Substitutions in a minibinder directed at endoribonuclease Nob1

An isoleucine in a loop of endoribonuclease Nob1, from Methanocaldococcus jannaschii, marked the site approached by this 90-residue helical minibinder. All structures and binding effects described here were computed, and none was measured.

Target sequence: MLSLPPPEFYKLWIINKSPYQLFNIYRSGIMKVKVLDASAIIHGYNPIIEEGEHYTTPEVLEEIESKKIIVEQALDFGKLKIMSPNREYIKKVEEVVKKTGDNLSQQDIGVLALALNLNAILYTDDYGIQNVAKKLNIEVRGIAFEPTNKDFIWRKICEGCKKLYPVDYEEDICEICGSPLKRKMVKSRLKKKRKKK

Starting binder sequence: NYEKEMKKIEKAKEKALKLAEKAKKKVEKNEKDDSEENIEKVAKEIAKEAKKELSPEEQKMLLRMLNQQEDLSEFEQRVLLRIIKIIFNQ

Predicted structure:
């Protein structure tokens, strides 16, 4: 991380601004919008709790089943909005993905393109999306998830039938339907540990 | 300095986590009755304890922890939404 300028530099810069300029600076910093992919919402990012305006794509919403009531309420409150990216941004993302060889779905490309389109902060726990976002100079954040007694673990999940595999499963193809497997953080099925002495 | 501040953050997270686990169990215990009256009662009990035990920042940590479940039932989602409304005075 690069070091920040001294605090006195910020004060001098601010003092020399008109009230209108200061208002726009604060508003711009407060109003930077956020784009959410499916992993962010599934892993617990709730737009109702978090500050600012949030956007996602129609394709992300079709992927979300377990948080439908929360998502509907976030839409009703205007804390979450649905938007498709402009094609020029989709093409830009596709060019980078082609160069890097990252294996992103069309939905993932759409979310990255929307973040570029809106100059947004992108929230995702997907490593592939995070890596491409960094190459595109998109500000990216993971979901601020702290360990809760090992309740969440990394698994491989079938994109077609949603079957879960261990993260060290040797194949990248589902044994049931032949769809690709993707790394995902999921809730452990292990219950509270019993005391064994 | 930084070590003390990091320890304060960790303690705050631990406090919020304890209440989050307690809240999750209370919601599970009450899931059989999905009436609006029961949702309101369960949510008020959790929010009251959160306001009593936690600072505003710790309350936000609690809400994030309650949302950090991939498979929330409809009952759990409705209770959580009501907790959020009570804590934020909506």
């Amino acid at each position: 991380m690069l070091s920040l300028p001294p605090p006195e530099f910020y004060k001098l810069w601010i003092i020399n601004k008109s009230p209108y300029q200061l208002f726009n600076i604060y508003r711009s910093g407060i109003m930077k919008v956020k784009v959410l992919d499916a992993s962010a919402i599934i892993h617990g990012y709730n737009p109702i709790i978090e500050e600012g305006e949030h956007y996602t794509t129609p394709e992300v919403l079709e992927e979300i089943e377990s948080k439908k009531i929360i998502v509907e309420q976030a839409l009703d409150f205007g804390k979450l909005k649905i938007m498709s990216p402009n094609r020029e941004y989709i093409k830009k993302v596709e060019e980078v993905v082609k160069k890097t060889g990252d294996n992103l779905s069309q939905q993932d490309i759409g979310v990255l393109a929307l973040a570029l389109n809106l100059n947004a902060i992108l929230y995702t726990d997907d490593y592939g999306i995070q890596n491409v976002a960094k190459k595109l100079n998109i500000e990216v954040r993971g979901i601020a998830f702290e360990p809760t007694n090992k309740d969440f673990i990394w698994r491989k999940i079938c994109e077609g039938c949603k079957k879960l595999y261990p993260v060290d499963y040797e194949e990248d193809i589902c044994e049931i339907c032949g769809s690709p497997l993707k790394r995902k953080m999921v809730k452990s099925r292990l219950k509270k540990k019993r005391k064994k002495k | 300095n930084y070590e003390k501040e990091m320890k304060k953050i960790e303690k705050a997270k631990e406090k919020a986590l304890k209440l989050a686990e307690k809240a999750k169990k209370k919601v599970e215990k009450n899931e059989k009755d999905d009436s609006e009256e029961n949702i309101e009662k369960v949510a008020k009990e959790i929010a009251k304890e959160a306001k009593k035990e936690l600072s505003p920042e710790e309350q936000k940590m609690l809400l994030r922890m309650l949302n950090q479940q991939e498979d929330l039932s409809e009952f759990e989602q409705r209770v959580l939404l009501r907790i959020i409304k009570i804590i934020f005075n909506q």

That isoleucine, target I49, initially met binder K60 and L63 from helix 3 and I84 and F88 from helix 4. Binder Q77 hydrogen-bonded to the backbone of target S66, I69 and I70, while helix 1 reached target E146 and T148. Each trial modified the best design so far, called the reference, and was compared with it.

Trial 1 combined E21N in helix 1 with D71G in the loop before helix 4, and predicted binding was weaker than that of the reference. Binder E21 had only grazed target T148, whereas N21 met K184 and hydrogen-bonded to the M185 backbone. Position 71 remained marginal. The binder moved, however, separating its L17 and L63 from target T148 and I49, which may have outweighed the new bond. Neither substitution was kept.

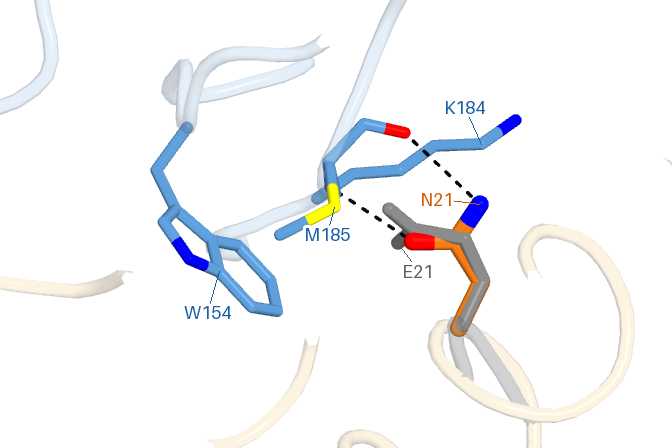
E21N near target W154, K184 and M185, with the old binder laid onto the new pose, the old side chain gray, the new one orange and target residues blue. Throughout, dashed lines are the polar contacts of just the one model drawn; the text goes by what most predictions agree on, which may be fewer bonds.

Trial 2, with Q69W and L72A in the loop and I84L in helix 4, gave a large loss in predicted affinity. Binder Q69 had formed a backbone hydrogen bond with target K67, L72 had rested against the same lysine, and I84 had met target I49. The variant could not be placed reliably, so no new contacts explained the loss, and it was discarded.

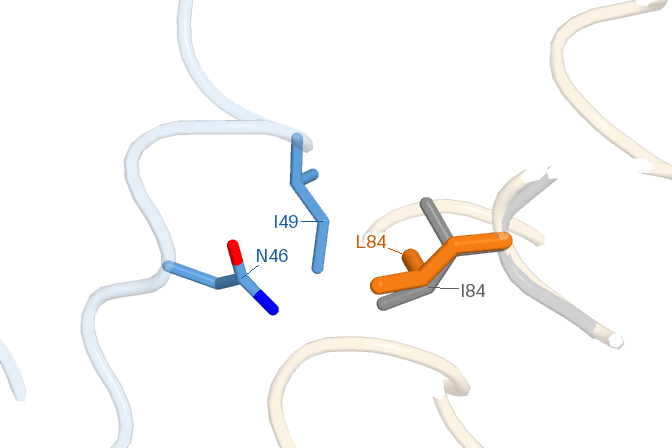
I84L near target N46 and I49, with the old binder overlaid on the new pose.

With P56K in helix 3 and I83L and F88M in helix 4, modelled binding in trial 3 was essentially unaffected. Positions 56 and 83 made no lasting contact before or after. Binder M88 retained the phenylalanine's contact with target I49 and added M1, suggesting that either nonpolar side chain could serve. The reference stood.

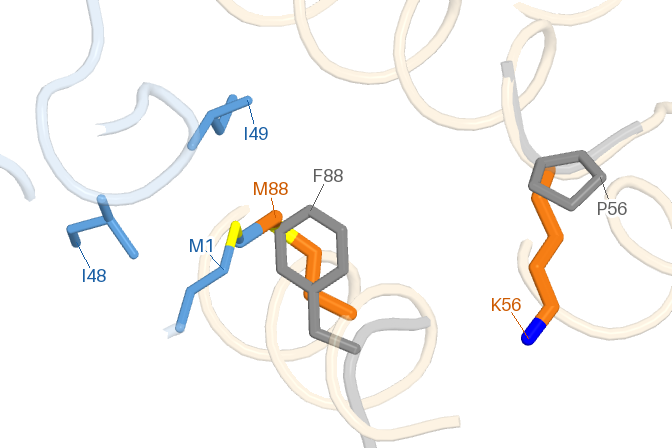
F88M and P56K with target M1, I48 and I49, the old binder overlaid on the new pose.

Trial 4 introduced K13Q in helix 1, L81V in helix 4 and Q90M at the C terminus, and predicted binding was slightly stronger. Position 13 exchanged a salt bridge to target E146 for a hydrogen bond to T148. The smaller V81 kept target I70 and Q73 but released I69. Unlike the disengaged glutamine, M90 lay against target I48 and F77, plausibly covering more hydrophobic surface. All three were carried forward, their separate effects unresolved.

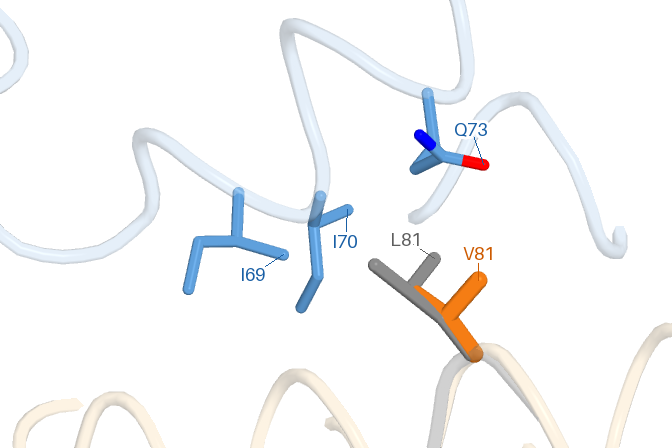
L81V near target I69, I70 and Q73, with the old binder overlaid on the new pose.

Trial 5, with L17Y and E21N in helix 1 and N67S in helix 3, gave a gain in predicted affinity. In an altered pose, position 17 left target F152 for L4 through P7, hydrogen-bonding to the P5 backbone, and the previously free position 21 brushed target L4. Binder S67 preserved the asparagine's hydrogen bond to target N46, though not its other partners. The tyrosine's broad contact may have helped, but its effect was not isolated. This variant became the reference.

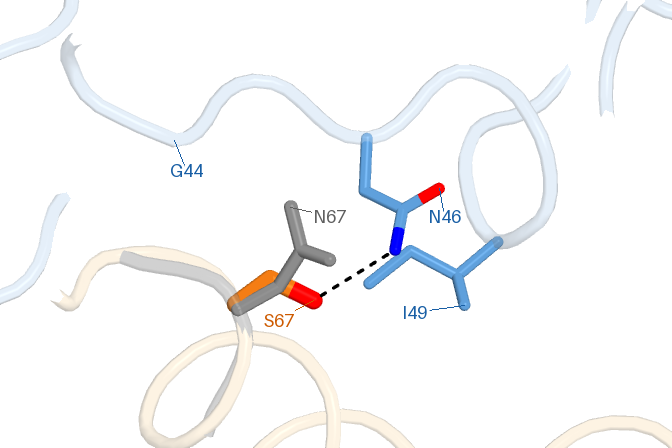
N67S near target G44, N46 and I49, with the old binder overlaid on the new pose.

With E57M in helix 3 and V81K and I84T in helix 4, modelled binding in trial 6 suffered greatly. Position 57 stayed off the interface. Position 81 traded target I70 for I69, position 84 left I49 for I48 and Q73, and binder Q77 lost its bond to the target I70 backbone. Charged and polar groups probably suited this isoleucine-rich surface poorly, and the set was rejected.

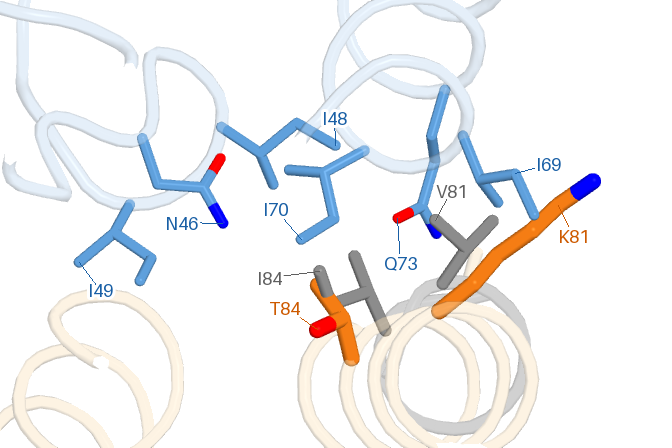
V81K and I84T near target I48, I49, I69, I70 and Q73.

Trial 7 combined Q13I, M65F in helix 3 and E70Q in the loop, and predicted binding was weaker. Binder I13 met target P5 and Y10, where glutamine had made only glancing contact, and position 65 moved from Y10 to P5 and W13. Binder Q70 lost target H43, and Q69 lost its backbone bond to target K67. The new hydrophobic contacts apparently did not compensate for the loosened loop, and nothing was retained.

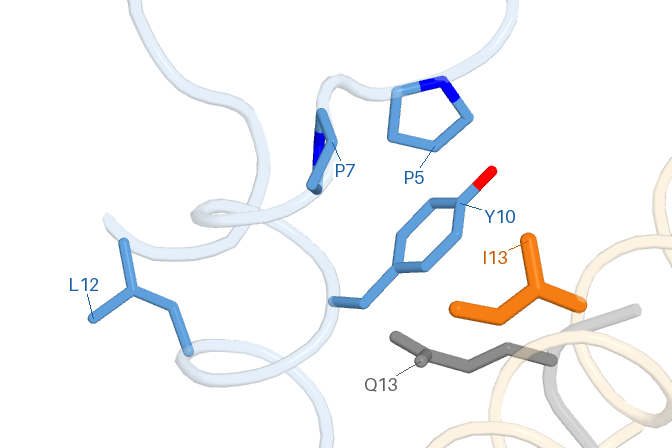
Q13I near target P5, P7, Y10 and L12.

Trial 8, with A20Y in helix 1 and R64M and Q68G in helix 3, gave a loss in predicted affinity. Y20 found no partner where alanine had brushed target L4. M64 kept target I49 but gave up W13 and the E50 salt bridge, and position 68 exchanged target G44 for a backbone bond with R183. Glycine's low helix propensity may also have mattered. The reference was unchanged.

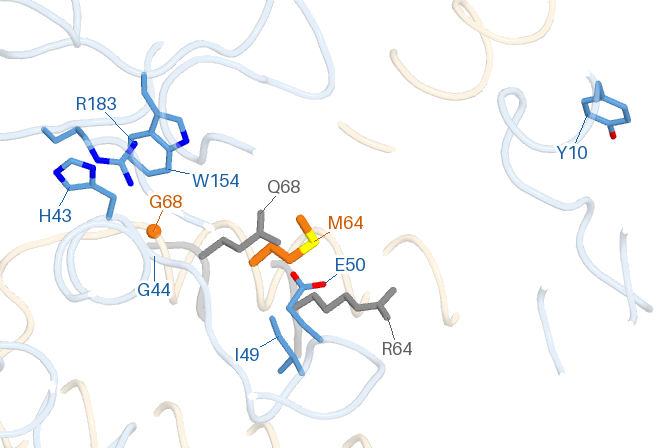
Q68G and R64M near target G44, I49, E50 and R183.

With Q13I, M65W and Q68S, modelled binding in trial 9 suffered slightly. Positions 13 and 65, both formerly near target Y10, now met F9, W13 and W154, and E8, F9 and L12, respectively. Position 68 moved from target G44 to K11, and binder R64 lost target I49. The bulky tryptophan may have rearranged the interface without improving its fit. The variant was set aside.

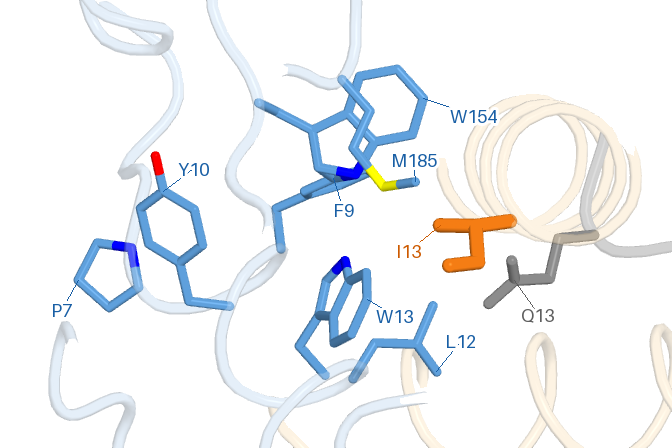
Q13I near target F9, Y10, W13 and W154.

Trial 10 paired K24V in helix 1 with K60N in helix 3, and predicted binding was on par with the reference. Both lysines had only skimmed the target. V24 reached target W154 while N60 stayed clear, but binder Q68 and L72 lost target G44 and K67. These changes may have cancelled out, and the pair was not adopted.

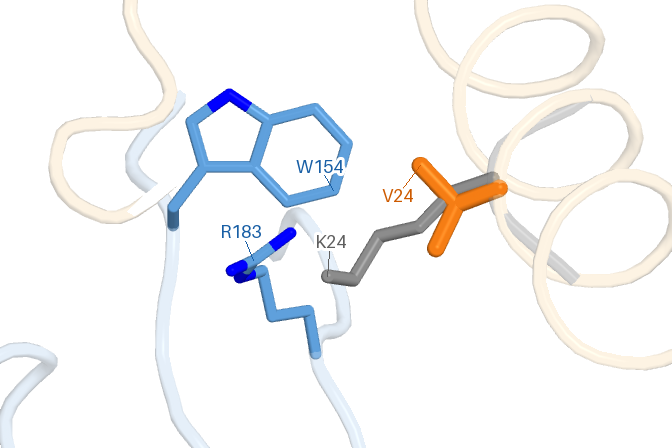
K24V near target W154 and R183, with the old binder overlaid on the new pose.

Trial 11, with K24M and the helix 4 substitution E74D, gave a slight gain in predicted affinity. D74 kept the glutamate's contact with target I69. M24 lay against target W154, where the lysine had only skimmed L2 and L4. In the new pose, binder Q13 and Y17 met target F152 and M185, and E14 formed a salt bridge with target K187. Since valine had also reached W154, that contact alone seemed insufficient to explain the gain. Both substitutions were carried forward.

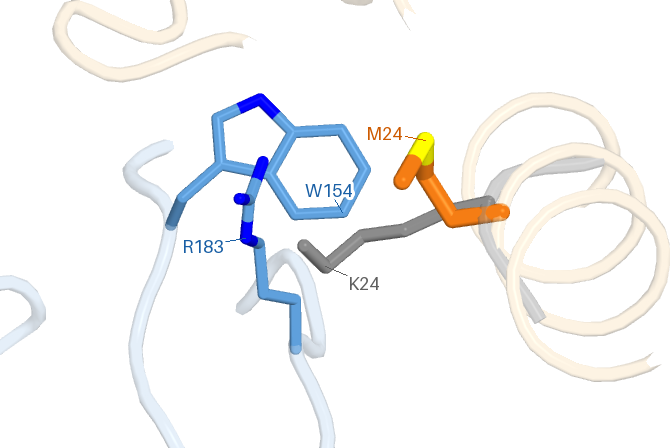
K24M near target W154 and R183, with the old binder overlaid on the new pose.

With Y17L, Q68H and Q69L, modelled binding in trial 12 was about the same. L17 kept target M185 but lost F152 and V186. Position 68 exchanged target N149, F152 and W154 for H43, M185 and R194. L69 could not repeat the glutamine's hydrogen bond to target R183, but retained W154 and the backbone bond to K67, which may explain the tolerance. The reference stood.

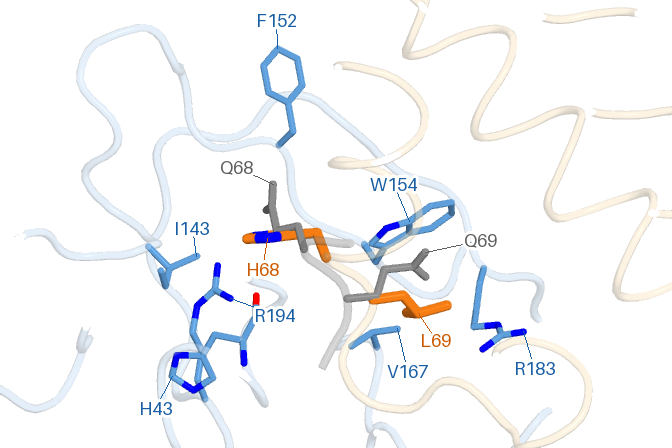
Q68H and Q69L near target H43, W154, R183 and R194.

Trial 13 paired M65V with E70L, and predicted binding was weaker. Binder M65 had spanned target T148, F152 and M185, whereas valine reached only W154 and M185. L70 kept target H43 but lost I42 and the backbone bond to S66. A short, branched valine may have fitted both the helix and the target strands less well, although either substitution could have contributed. Neither was kept.

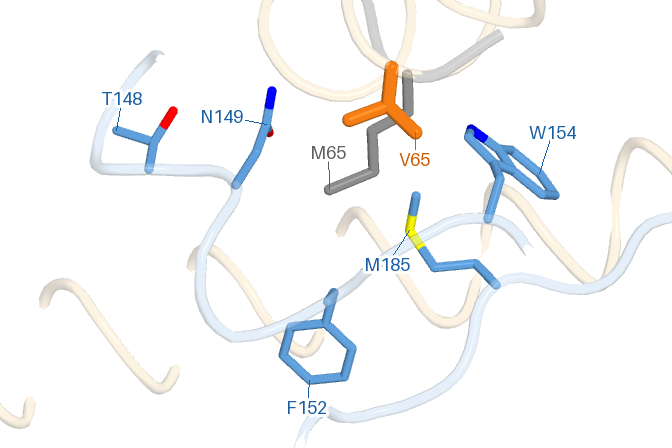
M65V near target T148, F152, W154 and M185.

Trial 14, with Y17V, Q68H and Q69W, gave no appreciable change in predicted affinity. V17 retained target F152 and M185, while H68 turned toward G44, E146 and T148. W69 traded the glutamine's hydrogen bonds for broad contact with target W154, K156, V167 and R183. Tryptophan was thus tolerated here, hinting that the loss in trial 2 involved its companion substitutions or the earlier pose. The reference was retained.

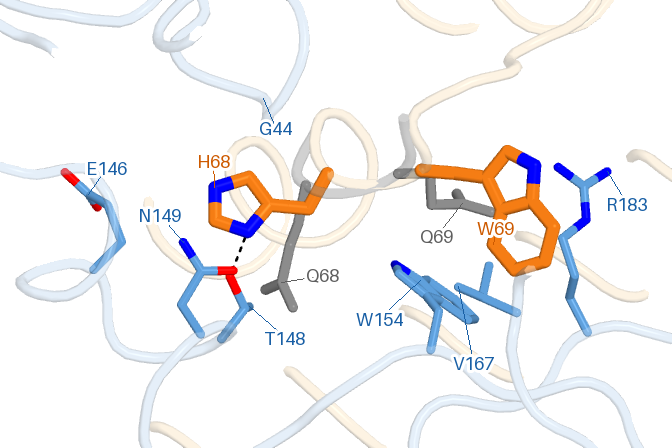
Q68H and Q69W near target G44, T148, W154 and R183.

With R64W and V81E, modelled binding in trial 15 suffered greatly. Binder R64 had formed a salt bridge with target E50, and V81 had rested against target I70 and Q73. No dependable placement emerged, and the variant was discarded. As in trial 6, a charge at position 81 was a plausible cause, although the tryptophan could not be excluded.

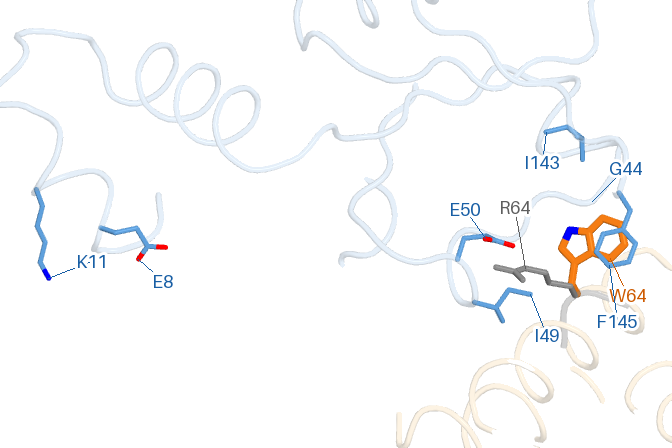
R64W near target G44, I49, E50 and F145.

Trial 16 paired R64Y with E70L, and predicted binding matched the reference. Y64 replaced the salt bridge with contacts against target I49 and E50. L70 lost the backbone bond to target S66 but kept I42 and H43 and added V167 and D168. The salt bridge therefore appeared dispensable, and M65V became the likelier cause of the loss in trial 13. The pair was not adopted.

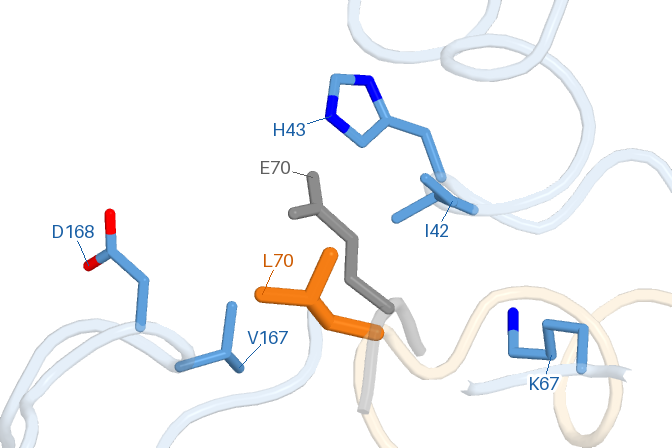
E70L near target I42, H43, V167 and D168.

Trial 17, with the reversions Y17L, V81L and M90Q, gave no clear change in predicted affinity. L17 kept target F152 and M185, L81 regained I69, and Q90 let go of I48 and F77. The larger side chain at position 81 may have offset the loss at the terminus. The reference stayed in place.

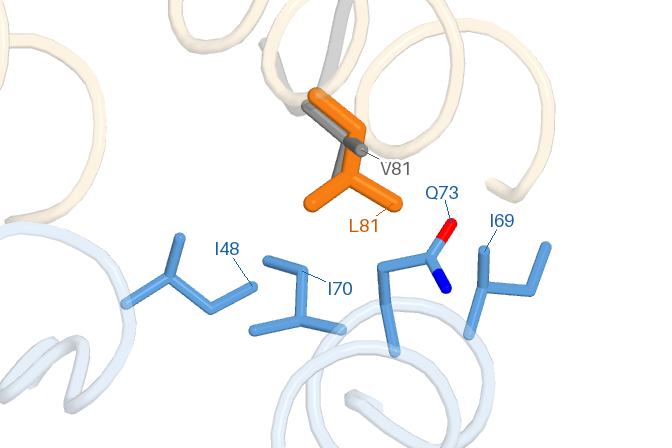
V81L near target I48, I69, I70 and Q73.

With N21E and E28K in helix 1 and R64K, modelled binding in trial 18 suffered. K64 preserved the salt bridge to target E50 and added I49. Binder N21 and E28 had hydrogen-bonded to the backbone of target M185 and R183, but E21 only grazed K187 and K28 disengaged, perhaps repelled by target K182 and R183. Binder A20 and M24 also left target W154, suggesting that this part of helix 1 had loosened. The variant was rejected.

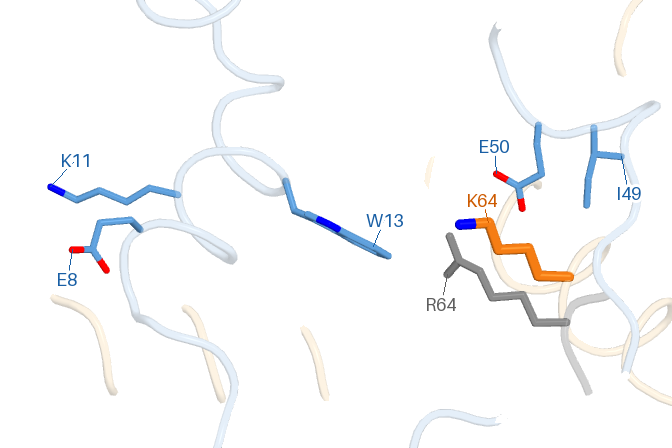
R64K near target W13, I49 and E50.

The best design overall came from trial 11 and carried K13Q, L17Y, E21N, K24M, N67S, E74D, L81V and Q90M. It was predicted to bind far better than the starting design, and its interface was modelled with confidence.

Final binder sequence: NYEKEMKKIEKAQEKAYKLANKAMKKVEKNEKDDSEENIEKVAKEIAKEAKKELSPEEQKMLLRMLSQQEDLSDFEQRVLVRIIKIIFNM

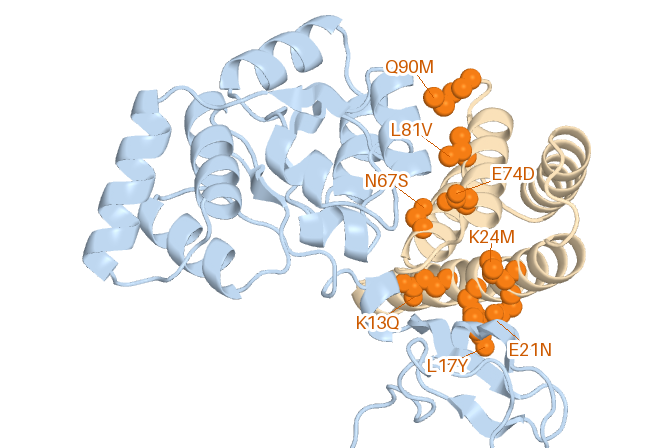
The final complex, with the target pale blue, the binder pale orange and side chains differing from the start as orange spheres.

The predictions favored nonpolar side chains at binder positions 63, 81, 84 and 88, covering target I48, I49 and I70, with binder M90 an optional extension toward target F77. Alongside this patch, binder Q77 bonded to the backbone of target S66, I69 and I70, and binder S67 to target N46. Against the target strands bearing F152, W154 and M185, the models favored methionine at binder positions 24 and 65 and accepted tyrosine, leucine or valine at 17. Binder N21 and E28 supplied hydrogen bonds to the strand backbone, while acidic E14 and E76 complemented target K187 and R183.

Binder positions 64, 68 and 69 tolerated some variety. The predictions disfavored variants with a charge at 81, a replacement for M65, glycine or serine at 68, or the combined loss of N21 and E28. Because every trial changed several residues, each of these preferences remained an inference.